Researcher: An exposed tryptophan marks the strands of this site on a PEP-CTERM protein-sorting domain-containing protein from Massilia.

The target sequence is MFKKTLLALALMSSALSASSAEQAYDWSYKGFAVADTGAFDAAKEIHGRFVVDDMNGDGVFSQPEVRSFVHGGRDFTHCCDNFLSKFSYTPGGALDFTASATWYDSRNYGLVIMTGDSISLAVGWGDQGGMNSYNWLWSNQTTLTVSAVPEPQTWLMLGAGLLLTVGASRRRRKQAAS

The starting design, a 63-residue minibinder, is MKIKFAVGKGVNFYEALAYDADKHRIINVFRAKTKDELLKKVQAGDFSKEDIEKFKKLLEKLD

Backbone model:
Amino acid sequence: MFKKTLLALALMSSALSASSAEQAYDWSYKGFAVADTGAFDAAKEIHGRFVVDDMNGDGVFSQPEVRSFVHGGRDFTHCCDNFLSKFSYTPGGALDFTASATWYDSRNYGLVIMTGDSISLAVGWGDQGGMNSYNWLWSNQTTLTVSAVPEPQTWLMLGAGLLLTVGASRRRRKQAAS
Amino acid sequence: MKIKFAVGKGVNFYEALAYDADKHRIINVFRAKTKDELLKKVQAGDFSKEDIEKFKKLLEKLD
């Protein structure tokens, strides 16, 4: 009896400690002005997922707290060809970041996303000083969506709580009826 | 870090990239409606006089 009680308490403590480590969010920005035409493209969207660890508990996530930042199949916290140079997120509020990536596919490509400013795609950059660029601009119609991704431990605790609640209610109702 | 520039022109704007040539990594993007405005934005950045002169030469070739 006593050992089982201590084990249950230790398991609950371990789960609580693990649950404070990281939080994942799905994000999307949608609707941008096309720089070359001035037309608004309501279907243009960028989206991804970031994982943060709130190391200082101030309710705002900053760049040192980012554990991963994924967009277009690239983790912008991964070294060398990808770079996350600015990050700030307030839950329920603003998401601000600057992310860049480069790759080679017959020509040099570069992507730069600066929230509140532009999405820039550069082609042929770095060669003889000439490039083509394609740009989408933030406007007052650009919308942000950010959704927290539930942790697997949260689903386990919710499931356990529901089972215990249903079990206890069923026992009480059976006793009352009898 | 070795800074270099690339320049380009759209229909309604000019753009410049500043990049780390050693790592092939884009550091900053500048955009303006005119070459003069673009140059002012790049000059306001933390770049050496030598790098600004190289940028001016690239910008003159654009058009």

How do they fit together?

Modeller: Every structure and outcome here is computed, and none rests on a binding measurement. Three binder strands gather around that tryptophan, the target's Trp125, while a binder loop reaches the target's Ala35 and Asp36.

Researcher: The first step is Phe13Tyr, in that loop. What happens?

Modeller: It scores above the start and becomes the current lead. Phenylalanine rests against the target's Ala35 and Asn135. Tyrosine packs against Ala35 and Asp36 and hydrogen bonds to Asp36 and Asn135, so its hydroxyl probably makes use of polar partners that the bare ring cannot.

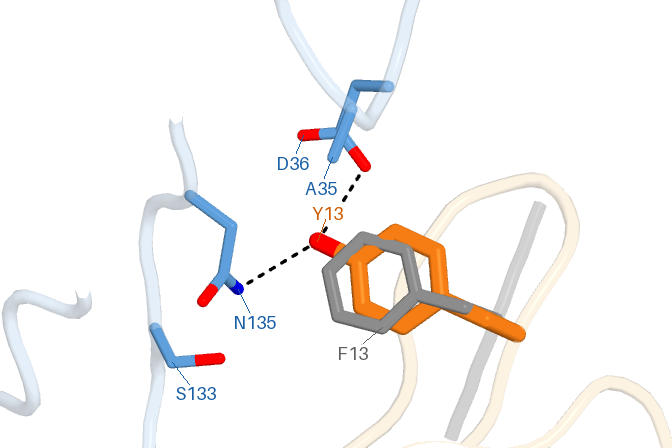
Phe13Tyr near the target's Ala35, Asp36 and Asn135, with the old side chain gray, the new one orange and target residues blue. Only one of the repeated predictions is pictured each time, with dashes for its possible hydrogen bonds; the text counts only contacts that most of the models share.

Researcher: And Tyr19Asn, on the binder's second strand?

Modeller: Computed binding goes down, so Tyr19 stays. Its ring lies against the target's Trp125, whereas asparagine only grazes Trp125 and Tyr104. The small amide likely covers too little of the tryptophan.

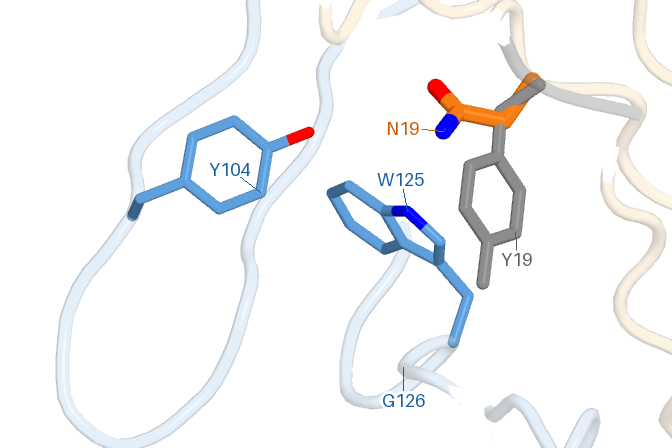
Tyr19Asn with the target's Tyr104, Trp125 and Gly126.

Researcher: What does Tyr13Met do?

Modeller: It ranks far worse than the current lead, with no reliable bound arrangement to inspect. Methionine has neither the ring nor the hydroxyl, so it presumably cannot reproduce tyrosine's packing and hydrogen bonds around the target's Asp36.

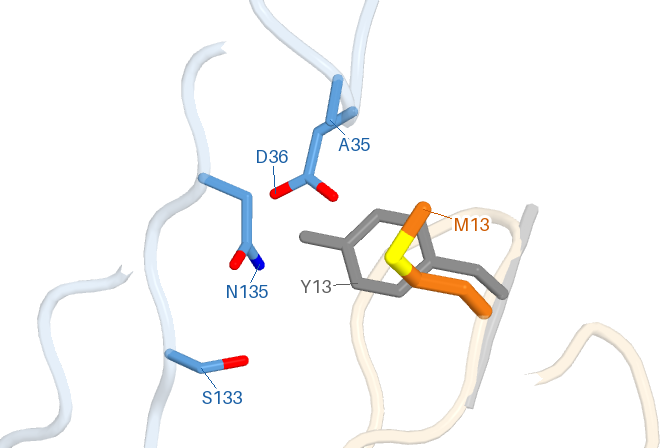
Tyr13Met beside the target's Ala35, Asp36 and Asn135.

Researcher: How about Ile26Met, on the third strand?

Modeller: This substitution is predicted to weaken binding sharply, and the binder's placement becomes uncertain. Isoleucine sits against the target's Thr102, Gly110 and Val112. Methionine is also nonpolar, but a longer, flexible chain may suit this patch less well than a compact, branched one.

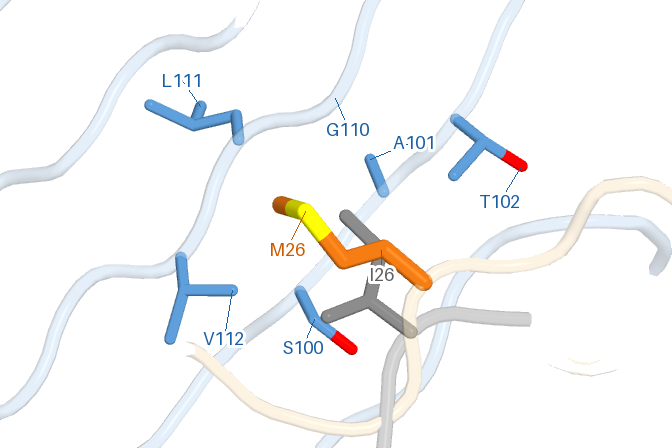
Ile26Met among the target's Thr102, Gly110 and Val112.

Researcher: Back on the second strand, what about Glu15Ala?

Modeller: Computed binding goes down steeply. Glutamate leans on the target's Met131 and hydrogen bonds to Ser133 and Asn135, while alanine hardly reaches Met131 or Ser133. The binder's Arg31 also loses its bond to Asn135. New contacts from the binder's Asn12 and Tyr13 apparently cannot compensate.

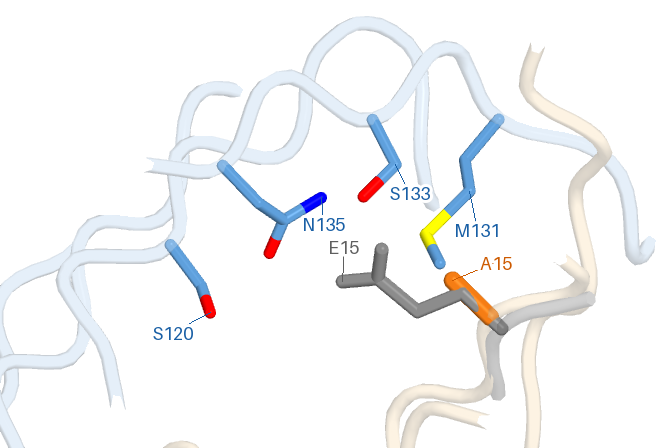
Glu15Ala facing the target's Met131, Ser133 and Asn135.

Researcher: And Lys23Arg, in a binder loop?

Modeller: It ranks about level with the current lead and is not kept. Both positive side chains merely brush the target's Cys80 and Asp81.

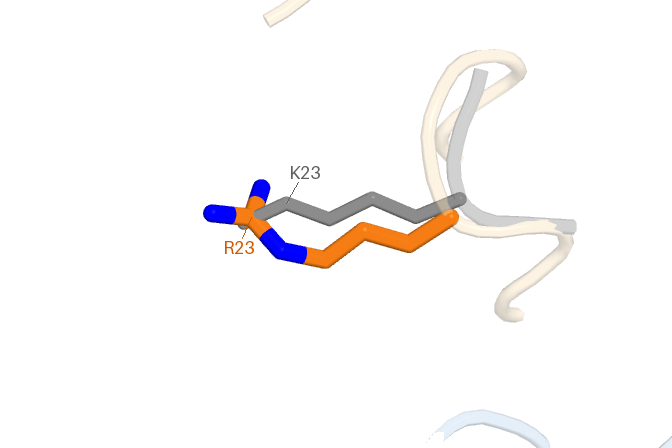
Lys23Arg, with no target residue near enough to draw.

Researcher: What comes of Glu15Val?

Modeller: It scores far below the current lead, and no dependable complex emerges. Valine offers more nonpolar bulk than alanine, but neither side chain can hydrogen bond. Together they suggest that this position needs glutamate's reach and polar tip to engage the target's Ser133 and Asn135.

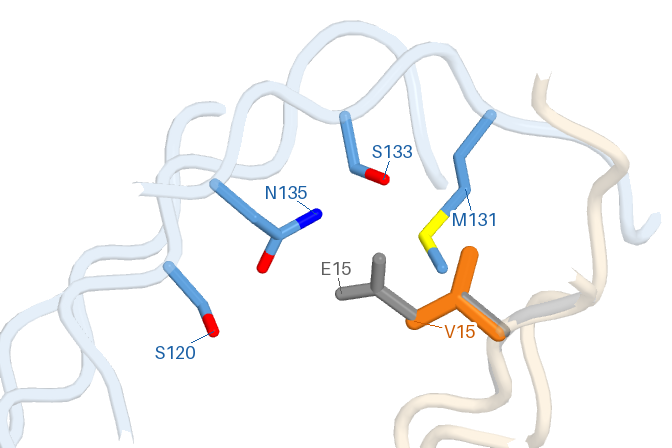
Glu15Val laid onto the earlier design's pose, near the target's Met131, Ser133 and Asn135.

Researcher: On the first strand, how does Phe5Leu fare?

Modeller: Computed binding is essentially unchanged, and Phe5 remains. Phenylalanine only skims the target's Gly129, and leucine makes no lasting contact. The binder's Ala6 stops touching the target's Met131, with little apparent cost.

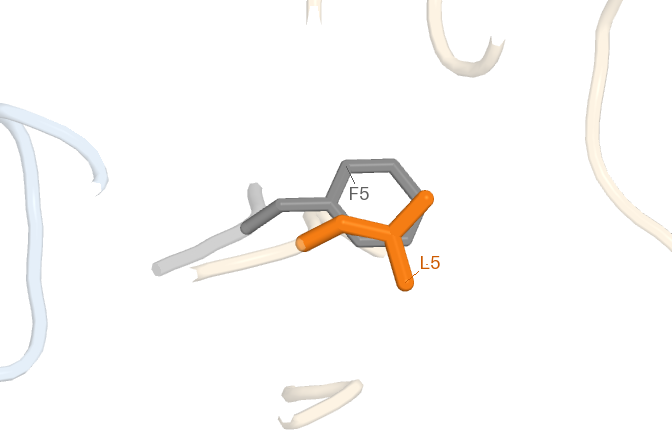
Phe5Leu, with no target residue within drawing distance.

Researcher: And Val11Thr, just beyond that strand?

Modeller: The two score about the same, so valine stays. Both touch the target's Asp36 and bond to it through their backbone. Threonine adds another hydrogen bond, which perhaps only repays the cost of displacing water.

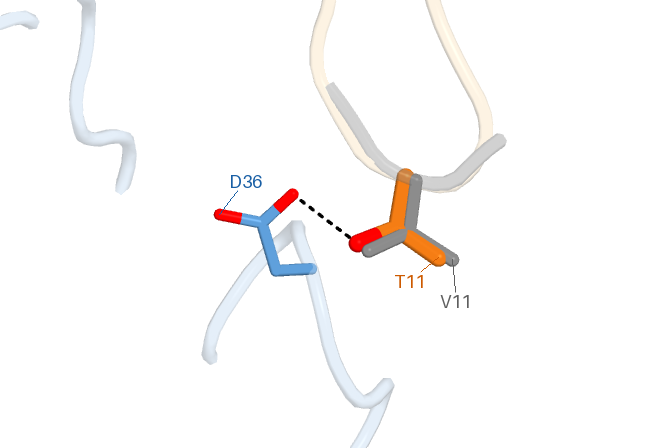
Val11Thr next to the target's Asp36.

Researcher: What about its neighbor, with Gly10Lys?

Modeller: That is predicted to strengthen binding, and it joins Tyr13 in the current lead. Glycine scarcely meets the target's Asp36. Lysine forms a salt bridge with it and hydrogen bonds to Asn132 and the backbone of Ser133. These gains seem to outweigh losses elsewhere in the binder, where Val11 leaves Asp36 and Arg31 gives up its bond to Asn135.

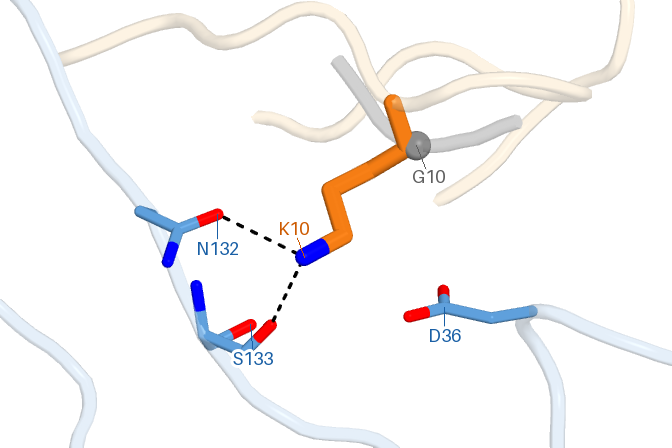
Gly10Lys with the target's Asp36, Asn132 and Ser133.

Researcher: How does Ile26Leu compare?

Modeller: It ranks worse, so isoleucine is retained. Leucine still touches the target's Gly110, Val112 and Trp125, but loses packing against Thr102 and Val123, despite a backbone bond to Thr102. The binder's Ala6 and Val7 also lose contacts with the target loop around Gly129. Taken with methionine, this suggests that isoleucine's particular shape matters.

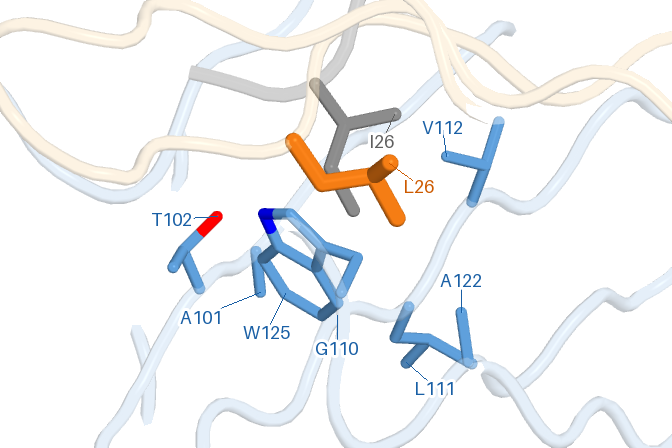
Ile26Leu amid the target's Thr102, Gly110, Val112 and Trp125.

Researcher: Arg25Glu reverses a charge on the third strand. What follows?

Modeller: Computed binding goes up, and Glu25 is carried forward in the current lead. Either side chain lies against the target's Phe83, so the direct contact does not explain the gain. It may be indirect: the binder's His24 now touches and hydrogen bonds to the target's Asp81, and the binder's Val29 meets the target's Ser120, though Glu15 and Leu17 each lose a packing contact.

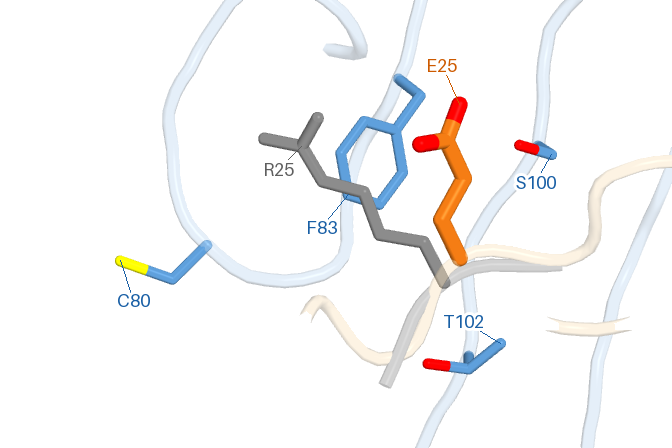
Arg25Glu near the target's Phe83, Ser100 and Thr102.

Researcher: Further along that strand, what does Val29Gly do?

Modeller: The design ranks far worse and has no trustworthy docked position. Glycine removes the side chain that rests on the target's Ser120. It also makes the backbone more flexible, which could unsettle the strand.

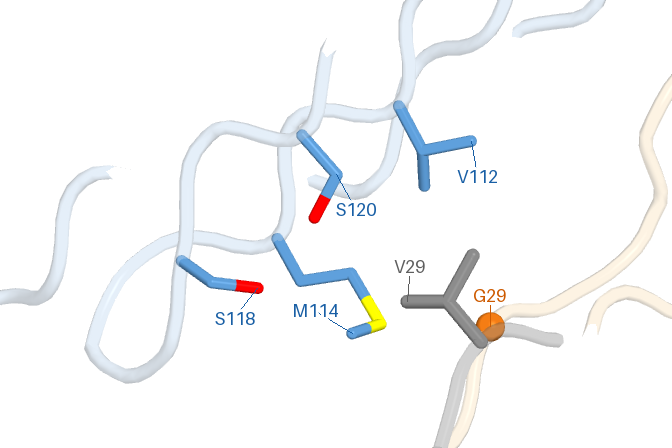
Val29Gly opposite the target's Val112, Met114 and Ser120.

Researcher: And Gln43Lys, in the binder's first helix?

Modeller: Predicted binding barely moves, and the substitution is left out. Neither residue makes sustained contact with the target.

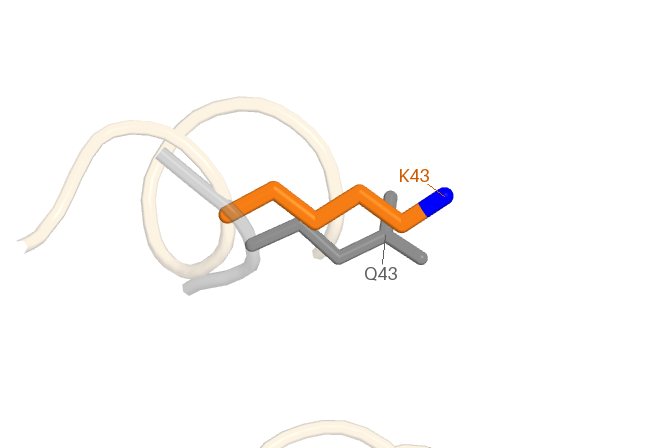
Gln43Lys, with no target residue close enough to show.

Researcher: What about Ser48Thr?

Modeller: It scores on a par with the current lead, which stays as it is. This binder loop position has no persistent target contact with either side chain.

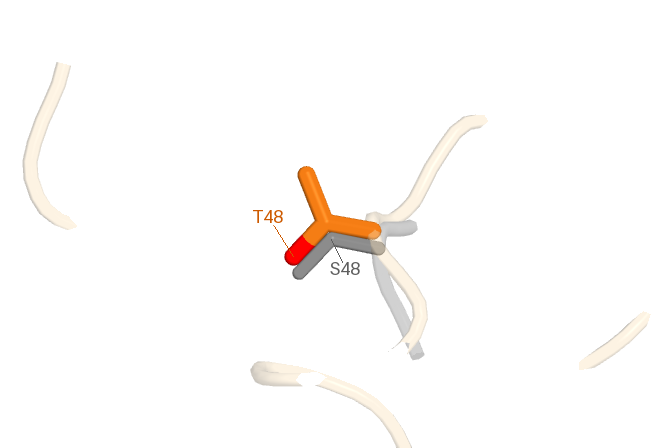
Ser48Thr, with no target residue in drawing range.

Researcher: Which design comes out best overall?

Modeller: The one combining Gly10Lys, Phe13Tyr and Arg25Glu. It ranks far better than the start, and its interface is predicted with confidence.

Its sequence is MKIKFAVGKKVNYYEALAYDADKHEIINVFRAKTKDELLKKVQAGDFSKEDIEKFKKLLEKLD

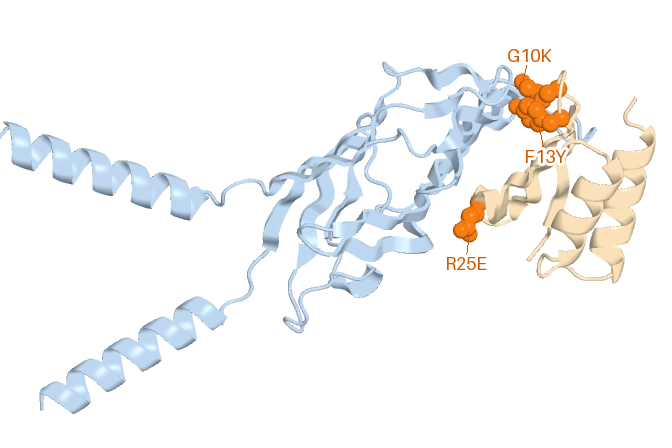
The whole final complex, with the target pale blue, the binder pale orange and side chains that differ from the start as orange spheres.

Researcher: So what does this target want from a binder?

Modeller: The predictions favor close packing beside a polar network. For packing, the binder wants an aromatic ring at position 19 against the target's Trp125, isoleucine at 26 over Thr102, Gly110 and Val112, and a side chain such as valine at 29. For the network, it wants lysine at 10 and tyrosine at 13 to engage the target's Asp36, and glutamate at 15 for Ser133 and Asn135. Glutamate is preferred over arginine at 25, for less certain reasons.

The binder's Val7 backbone bonds and Arg31 salt bridge to the target's Asp117 also feature, although no substitution tests them. The modelled substitutions at 5, 11, 23, 43 and 48 make little difference. The predictions argue against methionine at 13, small nonpolar residues at 15, asparagine at 19, methionine or leucine at 26, and glycine at 29.